Interviewer: The target is a DUF2283 domain-containing protein from a Chloroflexota bacterium: MRVRYDSDADVVFVVLREPRGGESGGERIDERRYAHFDRADRLFAYEFLSVSKGVSLAGIEPQDATLIRKAIGSIARLAVA

The starting binder is a nanobody: QVQLQESGGGLVQPGGSLRLSCAASGRTFSTSSMSWFRQAPGKEREFVAVALPGGGGTFYADSVQGRFTVSRDDAKNTVYLQMNSLKPEDTAVYYCAIRVLTPSLRFERYWGQGTQVTVSA

Here is the predicted structure of the unmutated complex.
């Protein structure tokens, strides 16, 4: 599991598992959240925008939400809801 | 209720070109990614290209990069695949696909029936 935080863009990108064959792009969940899929059509990452305003995990699969909270929790400036 | 209809397949010589179309109906899909996959005889279905919504860009399989161009017309709920410099290895049934966000915040994939593309001398 990997996390990237871009404080200038106010974005967090959380990779939960290695993409099979590369990525096939992201799908919009809502105005601040995207789900990314690999070329085997599996979800492998989440992208969160405007993260200084808080990160919402509502509707995200519970196992993934647990991993995301752990990954983001090490970033001192972010709140998770 | 989601229906996808591919068209534009056919027989073409190596080096030739084809343009595939896929019209989506049943709902407006301007917020969904629209993708092309293909399946050659005896092989697994493989990713070809995707056009992301809202001007989010395009992605291509390495084997078609520089030769194929995916585009979309959201007003017509249609995705296109321009295939140039066709090779015999491009012979396959080409499928249009979309991902749709359900009310339970899960993504579901829908497929068209496919259109045959044959590249032979």
């Amino acid at each position: 599991m990997r996390v990237r935080y871009d404080s200038d863009a106010d974005v967090v990108f959380v990779v939960l598992r290695e993409p099979r064959g590369g990525e096939s792009g992201g799908e919009r969940i809502d105005e601040r959240r995207y789900a990314h899929f690999d070329r085997a059509d599996r979800l492998f990452a989440y992208e969160f925008l405007s993260v200084s305003k808080g990160v919402s995990l509502a509707g995200i699969e519970p196992q993934d939400a647990t991993l995301i909270r752990k990954a983001i929790g090490s970033i001192a400036r972010l709140a998770v809801a | 209720q989601v229906q996808l209809q591919e068209s534009g397949g056919g027989l073409v010589q190596p080096g030739g070109s084809l343009r595939l179309s896929c019209a989506a109906s049943g709902r407006t899909f301007s917020t969904s990614s629209m993708s092309w996959f293909r399946q050659a005889p005896g092989k697994e279905r493989e990713f070809v290209a995707v056009a992301l919504p809202g001007g989010g860009g395009t992605f291509y399989a390495d084997s078609v990069q520089g030769r194929f161009t995916v585009s979309r017309d959201d007003a017509k709920n249609t995705v296109y695949l321009q295939m140039n410099s066709l090779k015999p290895e491009d012979t396959a049934v080409y499928y249009c696909a979309i991902r749709v966000l359900t009310p339970s915040l899960r993504f579901e994939r829908y497929w068209g029936q496919g259109t045959q593309v044959t590249v032979s001398a």

Where do they meet?

Designer: Mostly along the target's strands and neighbouring loops. Numbering each chain sequentially, the binder's CDR3 lays Phe107 against target Glu27, Ile29 and Phe37, while its Arg99, Arg106 and Arg109 pair with acidic residues. CDR2 and the framework cover target Ser24, Gly25 and Arg39. All structures and effects on binding here are computed, not measured.

Interviewer: Does F107K make a tighter or a looser binder?

Designer: Looser, by prediction. Phe107 covers a largely nonpolar patch, and with lysine there the model cannot place the nanobody reliably. A flexible, charged chain is probably a poor replacement for the ring. The parent sequence stays, as it does after any loss.

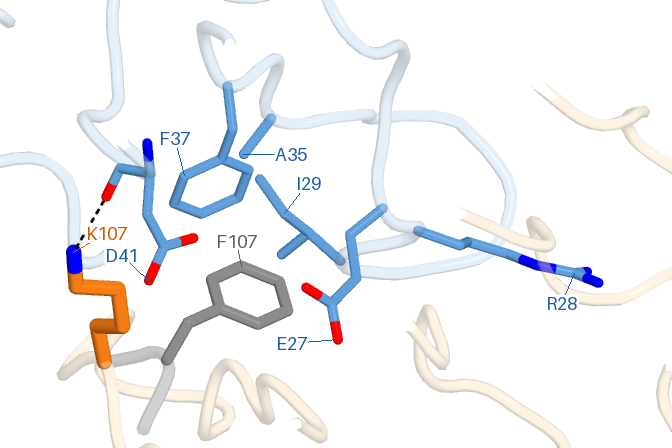
F107K near target Glu27, Ile29 and Phe37, with the old side chain gray, the new one orange and target residues blue. Here and below, any dashes link polar atoms that lie close in one sampled model; the text follows the consensus of the predictions, so the two can differ.

Interviewer: How would you describe the impact of S32L?

Designer: Positive, the model predicts, so this mutant becomes the parent sequence. Ser32 in CDR1 only grazes target Glu27, and leucine has no lasting contact. Binder Phe59 gains packing against target Glu23, but the local contacts don't explain the improvement.

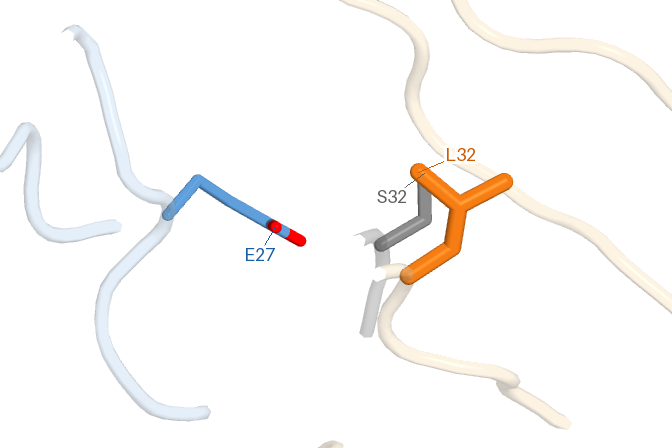
S32L beside target Glu27.

Interviewer: Gain, loss or no change from L105Q?

Designer: A large predicted loss. Leu105 in CDR3 rests on target Gly59, and the mutant has no dependable binding pose. Glutamine's polar amide may be costly to fit against this loop.

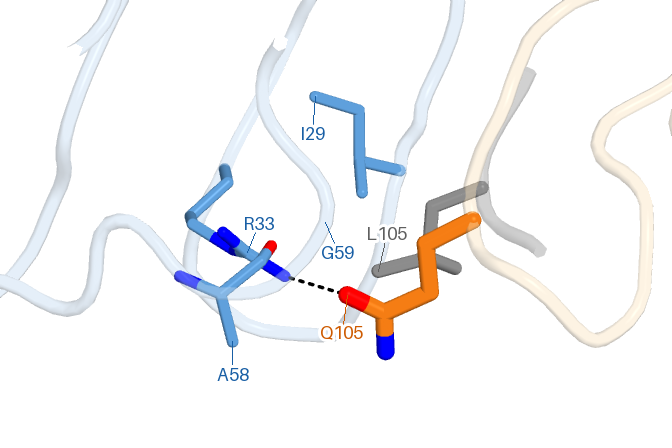
L105Q with target Ile29, Arg33 and Gly59.

Interviewer: Would L52R leave binding unaffected?

Designer: No, predicted binding drops sharply. Leu52 in CDR2 lies against target Gly25, and with arginine no convincing complex emerges. Glycine offers only backbone, which probably accommodates a long, charged side chain poorly.

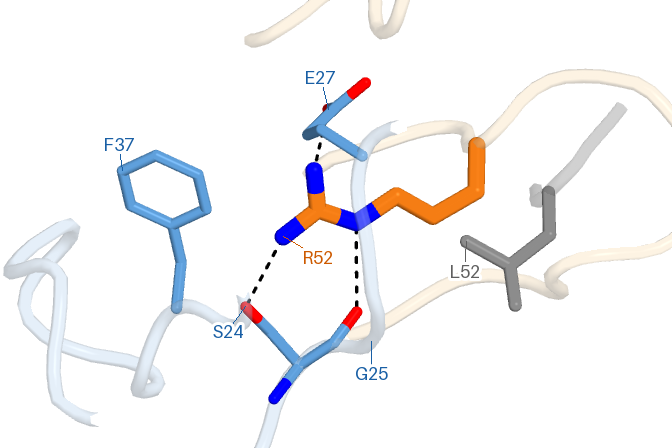
L52R with target Ser24, Gly25 and Glu27.

Interviewer: Is the R106N mutant tighter or looser than the parent sequence?

Designer: Much looser, as modelled. Arg106 hydrogen-bonds to the backbone of target Gly59 and forms a salt bridge with target Glu61. Asparagine lacks the charge and reach, which may be why the mutant's placement is uncertain.

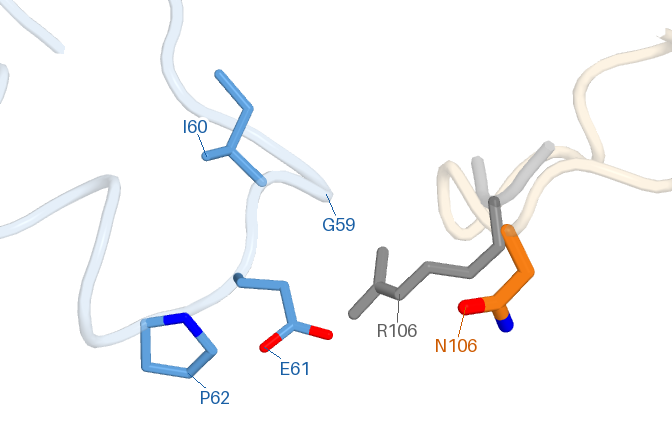
R106N by the target's Gly59 to Pro62.

Interviewer: And the impact of R106W?

Designer: Strongly negative in the prediction, again without a trustworthy pose. Tryptophan is large but cannot pair charges with target Glu61, so bulk alone seems insufficient.

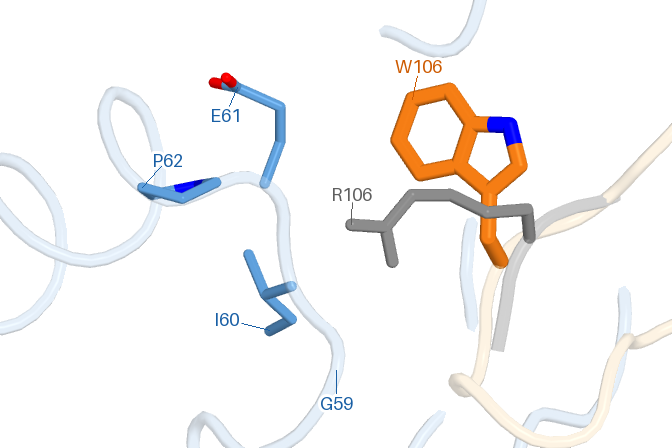
R106W by the target's Gly59 to Pro62.

Interviewer: Gain or loss from L105G together with R109K?

Designer: A predicted gain, and both substitutions are carried forward. Gly105 only brushes the target loop that leucine leaned on, while Lys109 keeps the salt bridge to target Asp41 and adds packing. Binder Ser33 gains a backbone hydrogen bond to target Glu27 and Phe107 reaches target Leu43, though Arg106 loses its salt bridge. CDR3 may be resettling, but neither substitution can take sole credit.

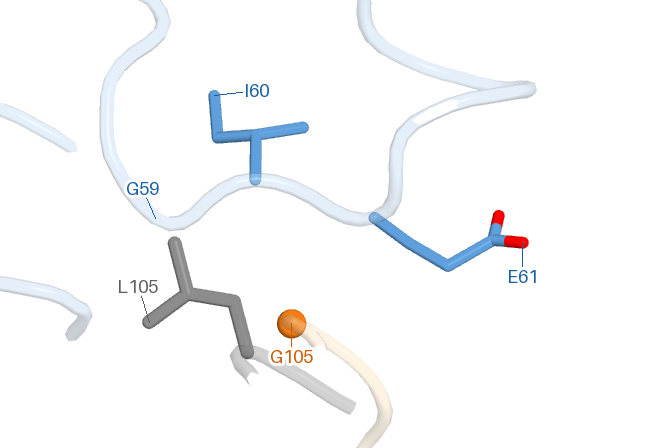
L105G near target Gly59, Ile60 and Glu61, with the old binder laid onto the new pose.

Interviewer: Is it true that L32A with L101N would leave binding unchanged?

Designer: No, it is expected to fall steeply. Leu32 hardly meets target Glu27, whereas Leu101 in CDR3 sits against target Ile29. The mutant cannot be placed with confidence. Losing that nonpolar pairing is a plausible cause, though the two effects are not separated.

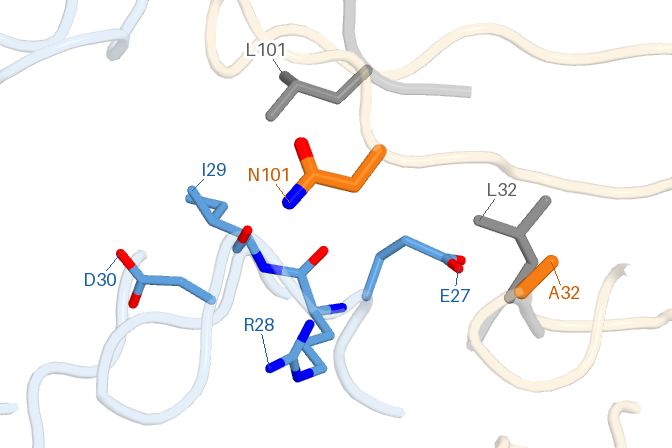
L101N and L32A laid onto the earlier design's pose, with the target's Glu27 to Asp30.

Interviewer: Tighter or looser with V50N?

Designer: Far tighter, by prediction, and it joins the parent sequence. Val50 in CDR2 simply rests against target Ser24, while asparagine hydrogen-bonds to that residue's backbone. Satisfying a polar group on the strand probably pays off, even though binder Ser33 loses its side-chain bond to target Glu27.

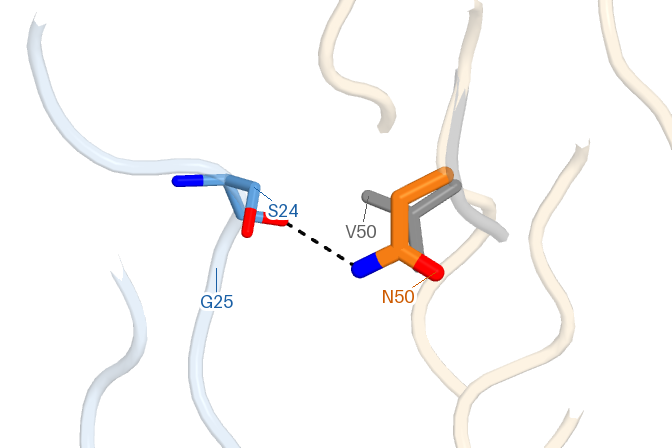
V50N beside target Ser24 and Gly25.

Interviewer: What is the impact of G105Q with K109R?

Designer: Negative, the model suggests. Gln105 hydrogen-bonds to target Arg33 and presses on target Gly59, which glycine only skims, and Arg109 retains the bridge to target Asp41. However, binder Ser33 trades two bonds involving backbone, to target Gly26 and Glu27, for a side-chain bond to the latter. The new contacts may cost better ones elsewhere.

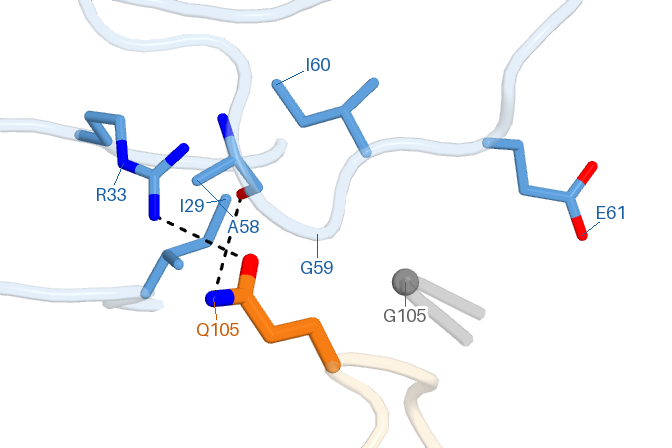
G105Q with target Arg33, Gly59 and Glu61.

Interviewer: Gain or loss from G105Q alone?

Designer: A large computed loss. Glutamine again meets target Gly59, Ser33 makes the same trade, and Phe107 gains target Ile29 but loses target Leu43. Glutamine thus fares badly whether it replaces leucine or glycine, perhaps by changing how the binder sits. The milder loss alongside K109R hints that arginine at 109 is no liability.

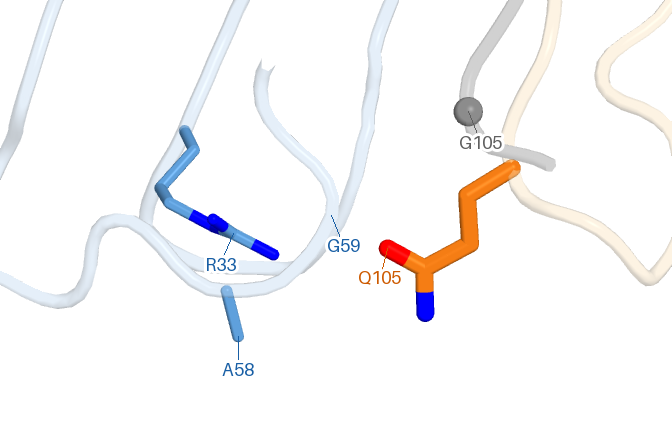
G105Q near target Arg33, Ala58 and Gly59, with the old binder laid onto the new pose.

Interviewer: Would S33T leave binding as it is?

Designer: No, modelled binding falls a long way. Ser33 in CDR1 bonds to the backbone of target Gly26. Threonine keeps the main-chain bond to target Glu27, but its hydroxyl goes to that glutamate too, and binder Arg99 loses its packing there. The extra methyl probably hinders serine's geometry.

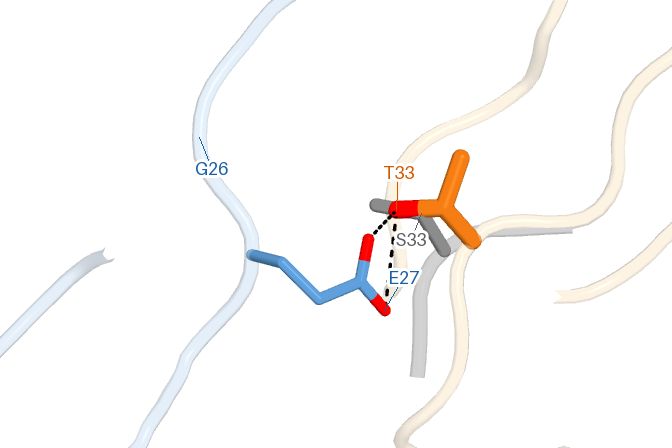
S33T beside target Gly26 and Glu27.

Interviewer: Is the mutant with L52R and G105Q tighter or looser?

Designer: Much looser, in the prediction. Leu52 now only skims target Gly25 and Gly26, and Gly105 the target's Gly59 loop, yet the mutant finds no reliable pose. Each substitution has also been harmful alone, so both may contribute.

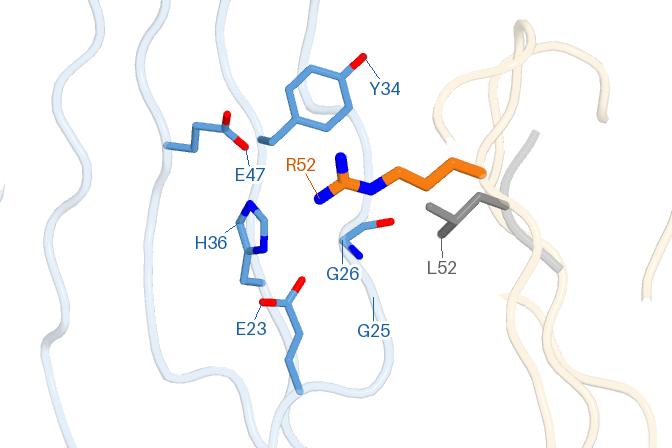
L52R with target Gly25, Gly26 and Tyr34.

Interviewer: How would you describe the effect of L32K with N50A?

Designer: Negative, as computed. Lysine, like leucine, just grazes target Glu27, while alanine cannot make Asn50's bond to the backbone of target Ser24. That missing bond is the likelier cause, although this pair doesn't isolate it.

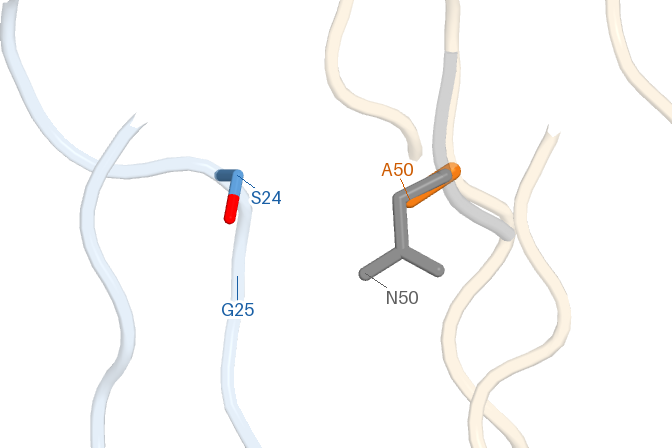
N50A beside target Ser24 and Gly25.

Interviewer: Gain, loss or no change from L52R alone in the current parent sequence?

Designer: A large predicted loss. Leucine's faint contacts give way to equally faint ones with target Gly26 and Tyr34, which explains little. Arginine finds no salt bridge, so an unpaired charge near the strand may be the cost.

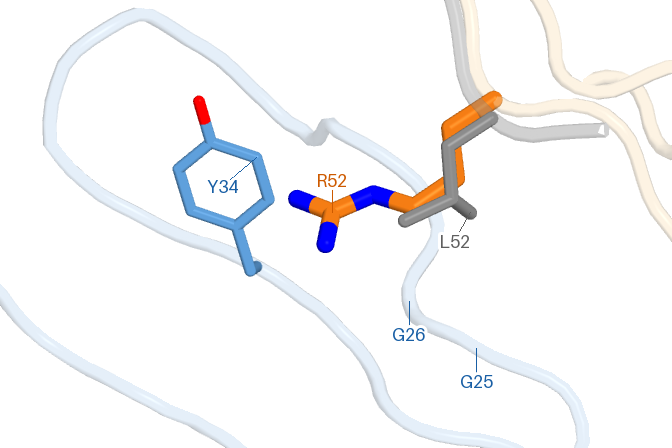
L52R near target Gly25, Gly26 and Tyr34.

Interviewer: Would binding be unaffected by L52R plus S104V?

Designer: No, it is expected to drop heavily. Position 52 stays in glancing contact with target Gly25 and Gly26, as position 104 in CDR3 does with the target's Ile60 to Pro62. Arginine could account for the loss, leaving valine's effect unknown.

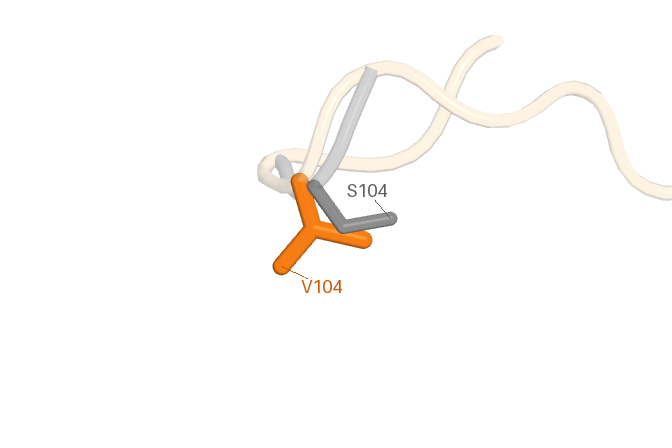
S104V, with no target residue close enough to be drawn.

Interviewer: Tighter or looser with S33T and M34L?

Designer: Far looser, the model says. Threonine replaces Ser33's two bonds involving backbone with a side-chain bond to target Glu27. Neither methionine nor leucine at 34 steadily touches the target, and S33T alone already gives a large loss.

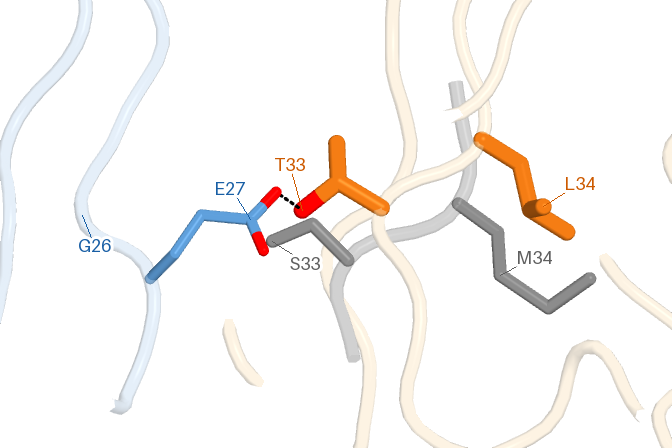
S33T and M34L with target Gly26 and Glu27.

Interviewer: And the impact of L32H with F107N?

Designer: Strongly negative, by prediction. Phe107 nestles among target Glu27, Ala35, Phe37 and Leu43, whereas asparagine scarcely reaches target Phe37 and Asp41. His32 loses leucine's light contact, the binder shifts, and Ser33 gives up its bonds involving backbone. Losing the ring probably matters most, given F107K, but histidine may contribute.

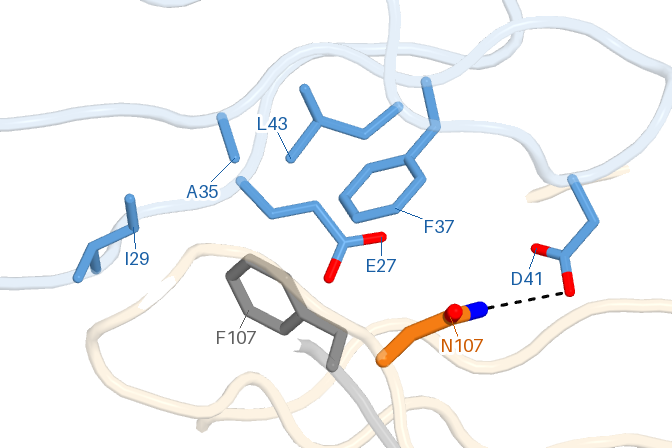
F107N among target Glu27, Ala35, Phe37 and Leu43.

Interviewer: Which design comes out best overall?

Designer: The one carrying S32L, V50N, L105G and R109K, with a confidently modelled interface and far better predicted binding than the start: QVQLQESGGGLVQPGGSLRLSCAASGRTFSTLSMSWFRQAPGKEREFVANALPGGGGTFYADSVQGRFTVSRDDAKNTVYLQMNSLKPEDTAVYYCAIRVLTPSGRFEKYWGQGTQVTVSA

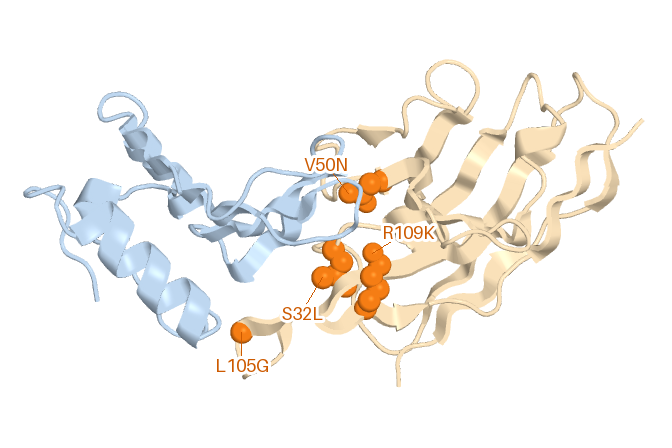
The final complex, target pale blue and binder pale orange, with side chains that differ from the start as orange spheres.

Interviewer: So what does this target want from a binder?

Designer: Along the target's Ser24 to Glu27 strand, the predictions favor compact polar side chains that bond to backbone, namely Ser33 and Asn50. They favor an aromatic Phe107 on the patch around target Phe37, and probably a nonpolar Leu101 against target Ile29.

Positive side chains meet the target's acids: Arg99 pairs with target Glu27 and Asp41, Lys109 with target Asp41, and Arg106, in the final design, once more with target Glu61. The binder's Phe47, Tyr60 and Asp62 engage target Arg39, and its Phe59 covers target Ser24 and Gly25, though these four and Arg99 are never varied.

The predictions also favor keeping Leu32, Leu52 and Gly105, despite their sparse contacts. They argue against arginine at 52, glutamine at 105, threonine at 33, and giving up the charge at 106 or the ring at 107.